Engineer: What is the starting design, and how does it sit on its target?

The target is N-alpha-acetyltransferase 60 from Mycenaceae: MAEKFALRPMHSHDIPAVLELHAILLPVSYSPSFFLHLLIQPTRICLIAAHEHSNRDSRPVAFISAVVHPEQRIEILTLGVLPTFRQHRLATRLVYAAIDALTGAMPATVDVFAQVSASNVPATSFYKHMGLHPSTVVIRDMFRTLPCGSRDAYIVSGRIQPPDGPDK

The binder is a nanobody, numbered sequentially along its chain: QVQLQESGGGLVQPGGSLRLSCAASGSTFNFFLMGWYRQDPGKGRELVALINIFGNTLYAGSVKGRFTISRDNAKNTVYLEMSSLKPEDTAVYYCNAIDGDIGAPGPDFWGQGTQVTVSS

Structure prediction before any mutation:
Amino acid sequence: MAEKFALRPMHSHDIPAVLELHAILLPVSYSPSFFLHLLIQPTRICLIAAHEHSNRDSRPVAFISAVVHPEQRIEILTLGVLPTFRQHRLATRLVYAAIDALTGAMPATVDVFAQVSASNVPATSFYKHMGLHPSTVVIRDMFRTLPCGSRDAYIVSGRIQPPDGPDK
Amino acid sequence: QVQLQESGGGLVQPGGSLRLSCAASGSTFNFFLMGWYRQDPGKGRELVALINIFGNTLYAGSVKGRFTISRDNAKNTVYLEMSSLKPEDTAVYYCNAIDGDIGAPGPDFWGQGTQVTVSS
């Protein structure tokens, strides 16, 4: 409610906590090398949200990882928010912050895309609200390693115009 | 439809232990994510521990090493084993469960809460 969250880059000491969040919230397992690449590759970023005033527990409650491709197209690789904190608009703030960090002096509006499970209604609804719409192409069996069996994915894409400056 | 019922709260001395249980009743499927939150008067609910349907866990830093969350999917029940209790752990503890699959989360449900009081 009146709680404040700070968005910041993931650092190496955050990897265990960020890995736990990915494991509890996402249907795909991510290797330690995935998180190392987020730290070392300049085209990639991982941002986290944590309580701003935590003197004791500043554990991450949300994350985004993203990569910028040629022609300044941004792919959202992972995005998650602990359910209790979803009413704080953290996912929206993380998307805007990742775009800002990856584009620097880029124009205000950029091309963004993500791959999302066809069955993940909250994610597809969120992306639609952000201006990302499903393509007619469905990627079959993209999530075939999931315990729940084979799952298809959409590519959602569109243009996003972040607001001027972060407004935490 | 779905109802969550906590049990196991009470009064305990510092350093003591309690085991909280939360059983789901009604027509339901397995929950993809279950957990415990706690609340002091005048504060928002604080995450204590989470466990998903695959057994992956997440703990608040203040309880890590002292509390253990587990679940029994056959009984739709989540447990919180609390040890080395401190006065700061005094709160109403709420059970939370999120319906649906990990890739397709549904609505969440809350219990009515159980009081845990740690005092000398």

Analyst: Binder Leu33, Leu50, Asn52 and Leu58 gather around Ile24 on a target helix, while CDR3 reaches target Pro27, Pro83, Asn120 and Pro122. All structures and shifts in binding here come from computation, not measurement.

Engineer: What comes of p.Phe54Tyr, p.Leu58Phe, p.Tyr59Met and p.Ile102Val together?

Analyst: The mutant ranks lower, so the start remains the parent. Binder Leu58 originally lies against target Leu21, Ile24 and Arg59, and Ile102 against target Pro27. With no reliable placement for the mutant, the cause is unclear.

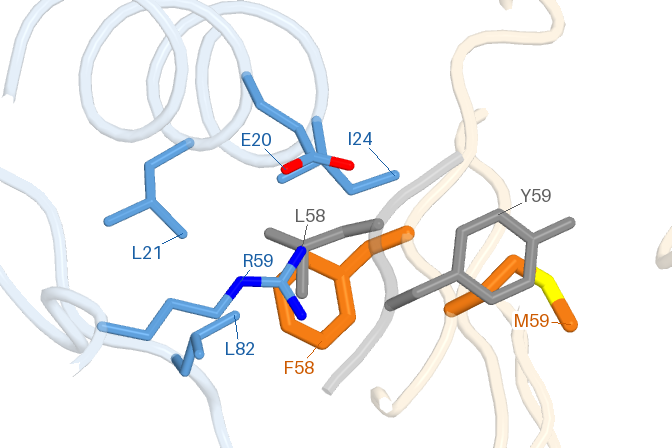
Binder p.Leu58Phe and p.Tyr59Met near target Glu20, Leu21, Ile24 and Arg59, with old side chains gray, new ones orange and target residues blue. These views use one predicted model apiece and draw its polar contacts as dashes; a bond that most other predictions lack is treated as absent in the text.

Engineer: And p.Phe29Ser, p.Gly100Phe, p.Gly103Tyr and p.Ala104Glu?

Analyst: This mutant is predicted to bind better and becomes the parent. In CDR3, Tyr103 trades glycine's backbone hydrogen bond to target Asn120 for one to the target's Leu79 backbone, and nestles among Leu79, Gly80, Ala91, Ala123, Phe126 and Tyr127. Binder Phe100 meets target Asn120, Glu104 meets target Phe126, and Ser29 makes no lasting contact. The pose shifts, breaking binder Lys64's salt bridge to target Glu20 and forming one from binder Asp101 to target Arg86. Filling a hydrophobic pocket plausibly helps, though no edit is isolated.

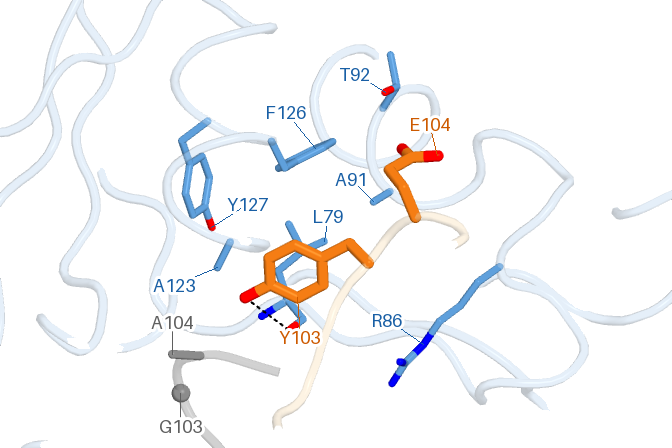
Binder p.Gly103Tyr and p.Ala104Glu near target Leu79, Phe126 and Tyr127, with the old binder laid onto the new pose.

Engineer: What about p.Phe32Leu, p.Thr57Val, p.Tyr103Phe and p.Pro105Ser?

Analyst: They are expected to hurt, and the parent stays. Binder position 32 lets go of target Leu25 and Pro27, and 105 of target Arg86 and Gln87, while 57 remains peripheral. Binder Phe103 keeps most of the pocket but loses the hydrogen bond and target Tyr127. Any of these losses could matter.

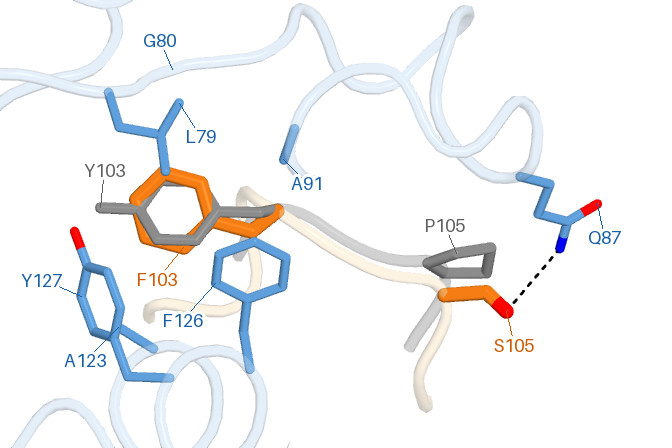
Binder p.Tyr103Phe and p.Pro105Ser near target Leu79, Gln87, Phe126 and Tyr127.

Engineer: How do p.Phe32Tyr, p.Thr57Ile, p.Leu58Ile and p.Phe100Ile fare?

Analyst: The mutant is far less likely to bind, by the model, and is dropped. It alters the binder's Phe32 against target Leu25 and Pro27, Leu58 against target Ile24, and Phe100 against target Asn120. No dependable structure emerges to show which matters.

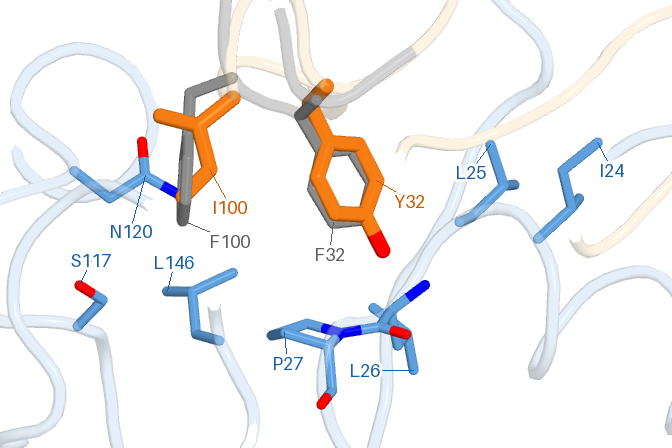
Binder p.Phe32Tyr and p.Phe100Ile near target Leu25, Pro27 and Asn120.

Engineer: Suppose we take p.Leu50Thr, p.Asn52Ala, p.Asp101Leu and p.Tyr103Phe.

Analyst: That ranks far below the parent, which stands. The edits remove the side chains that bond to the target's Ala23 and Ile24 backbone, Arg86 and Leu79 backbone, and shrink binder Leu50 beside target Ile24. Losing so many polar anchors may be costly, but the mutant's placement is uncertain.

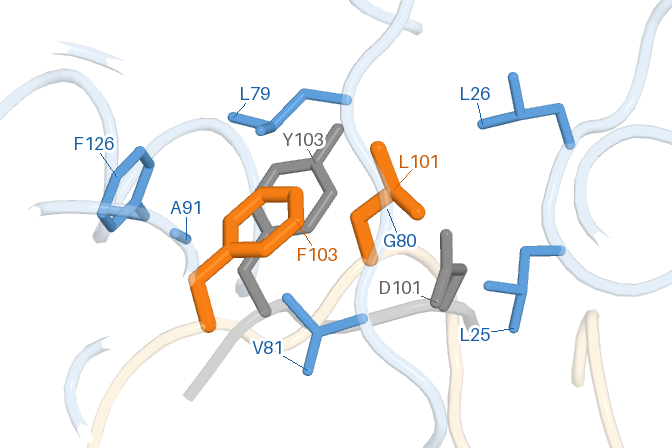
Binder p.Tyr103Phe and p.Asp101Leu near target Leu25, Leu79 and Phe126.

Engineer: What of p.Thr57Tyr with p.Phe100Tyr?

Analyst: Predicted binding is much worse, so neither is kept. Binder Thr57 only grazes target Glu20 and Ile24, and Phe100 rests against target Asn120. Either the bulk at 57 or the hydroxyl at 100 might interfere; there is no trustworthy pose to decide.

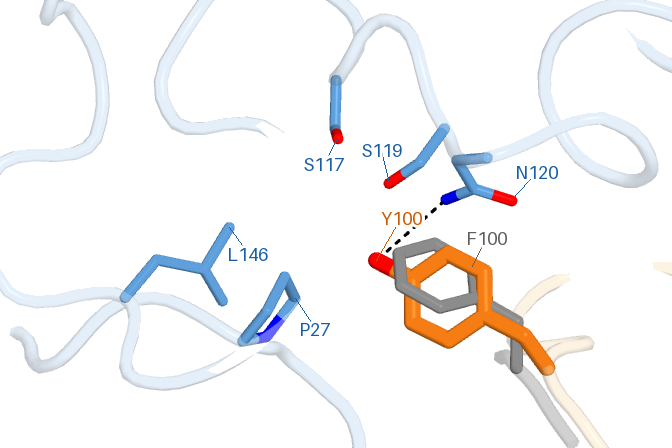
Binder p.Phe100Tyr near target Pro27, Ser117, Asn120 and Leu146.

Engineer: And the reversion p.Phe100Gly alone?

Analyst: It ranks lower, so Phe100 stays. Glycine loses target Asn120 and the pose moves. Binder Ile102 gains target Leu25, but Ile53 and Phe54 leave target Pro147 and Leu146, and the salt bridge to target Arg86 breaks. The ring seems to steady the wider interface.

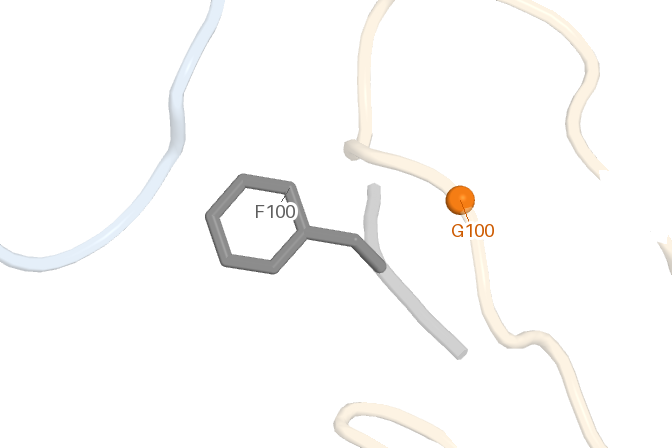
Binder p.Phe100Gly, with the old binder laid onto the new pose and no target residue near enough to draw.

Engineer: How about p.Ile98Glu and p.Ile102Val?

Analyst: The pair is expected to help, making this the parent. Binder position 98 exchanges contact with target Pro83 for a salt bridge to target Arg86, taking over from binder Asp101. Position 102, previously against target Arg86 and Pro122, now bonds backbone to backbone with target Val81. Binder Phe32 gains target Leu146, while Tyr103 loses its bond to target Leu79. Glutamate suits the positive arginine, though the credit cannot be divided.

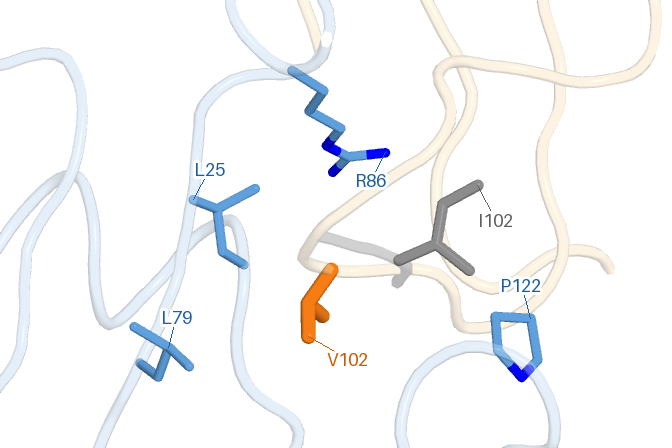
Binder p.Ile102Val near target Leu25, Leu79, Arg86 and Pro122.

Engineer: What does p.Tyr103Gln do?

Analyst: It is predicted to bind far worse, and tyrosine is retained. Glutamine still reaches target Leu79 and Phe126 but loses Gly80, Ala123 and Tyr127, including a hydrogen bond to the last. Gains elsewhere, such as the restored salt bridge to target Glu20, do not compensate. A flexible amide probably fills this nonpolar pocket less well than a ring.

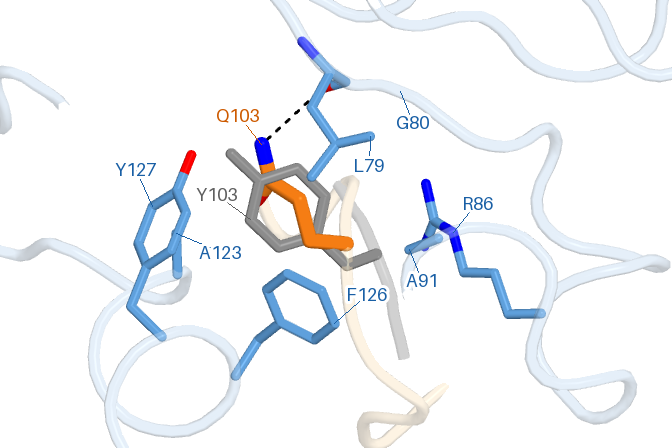
Binder p.Tyr103Gln near target Leu79, Gly80, Ala123, Phe126 and Tyr127.

Engineer: And p.Leu50Phe with p.Phe54Arg?

Analyst: By the model, binding becomes much less likely, and the parent holds. In its CDR2, Leu50 touches target Ile24, and Phe54 covers target Pro27, Thr145, Leu146 and Pro147. Crowding the helix or putting charge on that largely nonpolar patch could be responsible, but the mutant has no convincing pose.

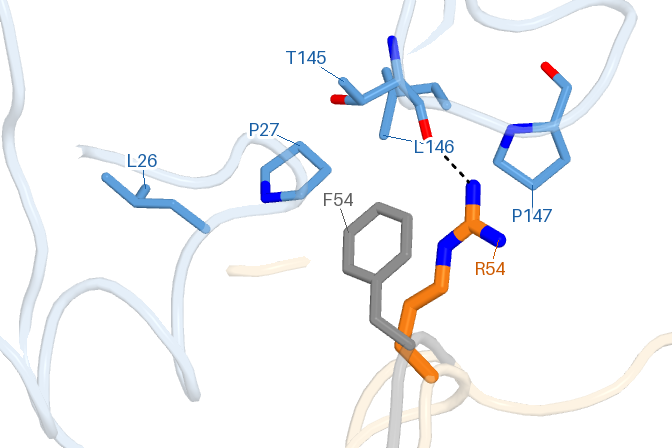
Binder p.Phe54Arg near target Pro27, Thr145, Leu146 and Pro147.

Engineer: What about p.Leu33Ile and p.Phe54Leu?

Analyst: This mutant ranks far lower and is set aside. Binder Ile33 only brushes target Ile24, where leucine sat snugly. Binder Leu54 keeps target Pro27 and Pro147 but loses Thr145 and Leu146, and binder Phe32 also leaves Leu146. Both edits stay hydrophobic, suggesting that shape matters too.

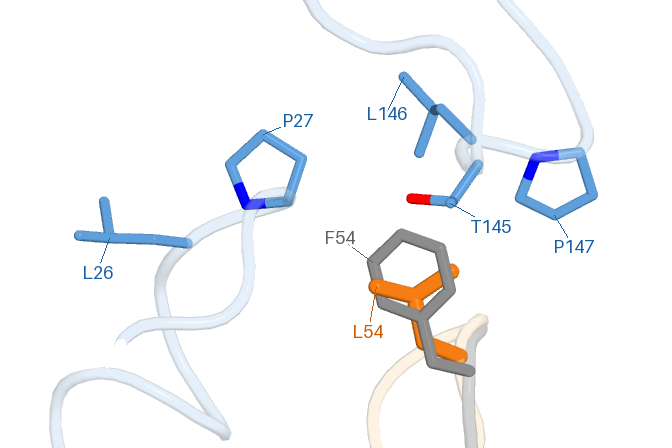
Binder p.Phe54Leu near target Pro27, Thr145, Leu146 and Pro147.

Engineer: How does p.Leu58Asn compare?

Analyst: It is expected to hurt greatly, so leucine remains. Asparagine in this CDR2 position keeps target Ile24 but loses Glu20. That modest change hardly explains the drop, although a polar amide may be a poor neighbor for isoleucine.

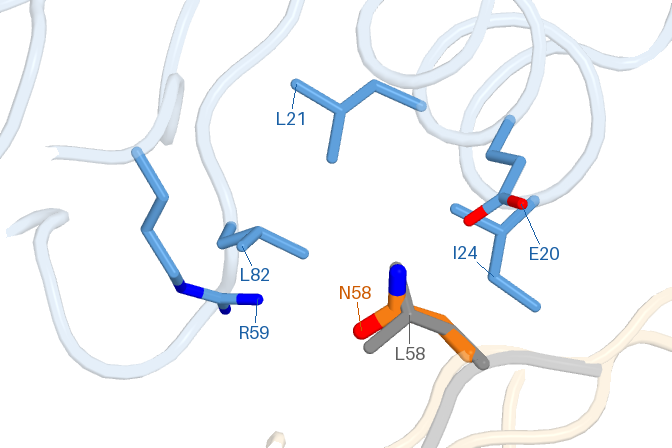
Binder p.Leu58Asn near target Glu20, Leu21 and Ile24.

Engineer: And p.Phe32Tyr together with p.Leu50Phe?

Analyst: The mutant is predicted to bind much worse, leaving the parent in place. In CDR1, Phe32 lies among target Leu25, Leu26, Pro27 and Leu146, where a hydroxyl may lack a partner. A ring at binder position 50 might crowd target Ile24. Without a settled pose, both are guesses.

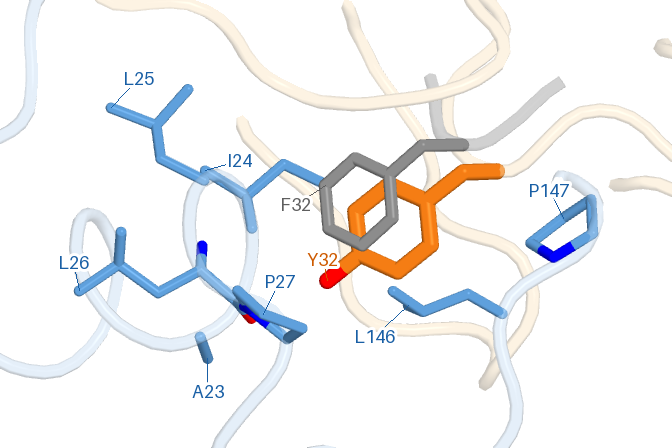
Binder p.Phe32Tyr near target Leu25, Leu26, Pro27 and Leu146.

Engineer: What happens with p.Pro107Gln?

Analyst: It ranks higher and becomes the parent. The CDR3 proline has no lasting target contact, whereas glutamine reaches target Pro122, and binder Phe100 gains target Leu146. The longer side chain, or a backbone freed from proline's ring, may let the loop settle closer.

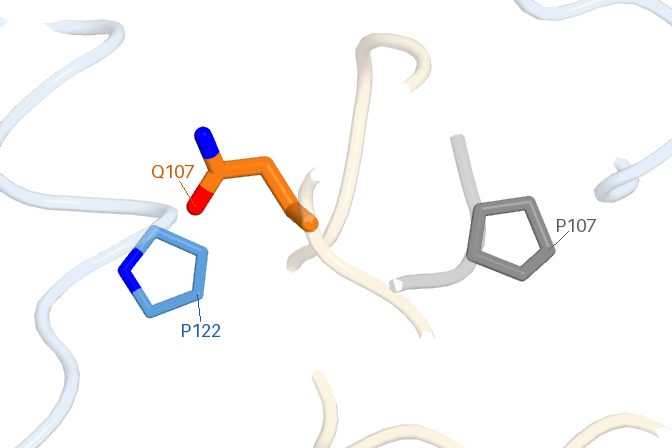
Binder p.Pro107Gln near target Pro122, with the old binder laid onto the new pose.

Engineer: And p.Asp101Ser with p.Glu104Gln?

Analyst: Predicted binding is about the same, so the parent is kept. Binder position 101 goes from glancing contacts to hydrogen bonds with the target's Leu25 backbone and Asn120, while 104 loosens from target Phe126. Binder Phe100 gives up target Pro27, Ser117 and its bond to Asn120, instead resting against Ser119 and Asn120. Gains and losses seem to cancel.

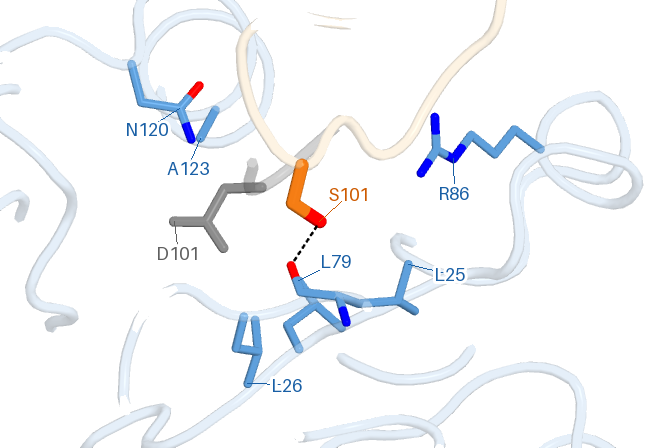
Binder p.Asp101Ser near target Leu25, Leu79, Arg86 and Asn120.

Engineer: Which design is best overall?

Analyst: The one carrying p.Phe29Ser, p.Ile98Glu, p.Gly100Phe, p.Ile102Val, p.Gly103Tyr, p.Ala104Glu and p.Pro107Gln. It ranks far above the start, with a confidently modelled interface.

Its sequence is: QVQLQESGGGLVQPGGSLRLSCAASGSTSNFFLMGWYRQDPGKGRELVALINIFGNTLYAGSVKGRFTISRDNAKNTVYLEMSSLKPEDTAVYYCNAEDFDVYEPGQDFWGQGTQVTVSS

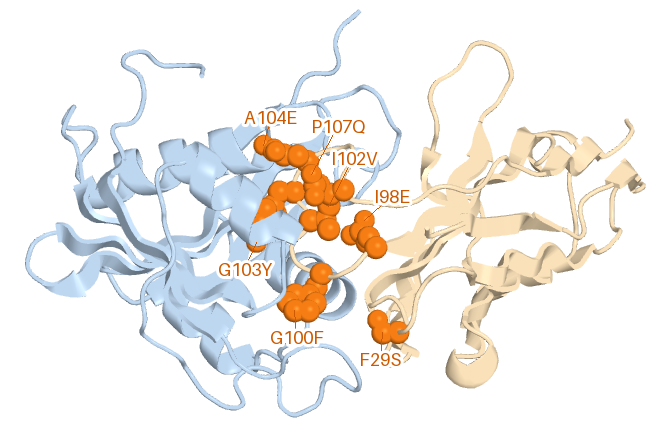
The final complex, with the target pale blue, the binder pale orange and side chains that differ from the start as orange spheres.

Engineer: So what does this target want from a binder?

Analyst: The predictions favor aromatic rings in CDR3: Tyr103 in the target pocket lined by Leu79, Ala123 and Phe126, and Phe100 near target Asn120 and Leu146. They favor leucine at binder position 58 beside target Ile24, and glutamine at 107 reaching target Pro122.

With less certainty, since these change only in combinations, they favor binder Phe32 and Phe54 over target Pro27 and Leu146, binder Leu33, Leu50 and Asn52 around target Ile24, and an acid at binder position 98 facing target Arg86, alongside Val102.

They argue against stripping the ring from binder position 100, putting a polar amide at 58 or 103, or assuming that a similar side chain will fit the same nonpolar patch.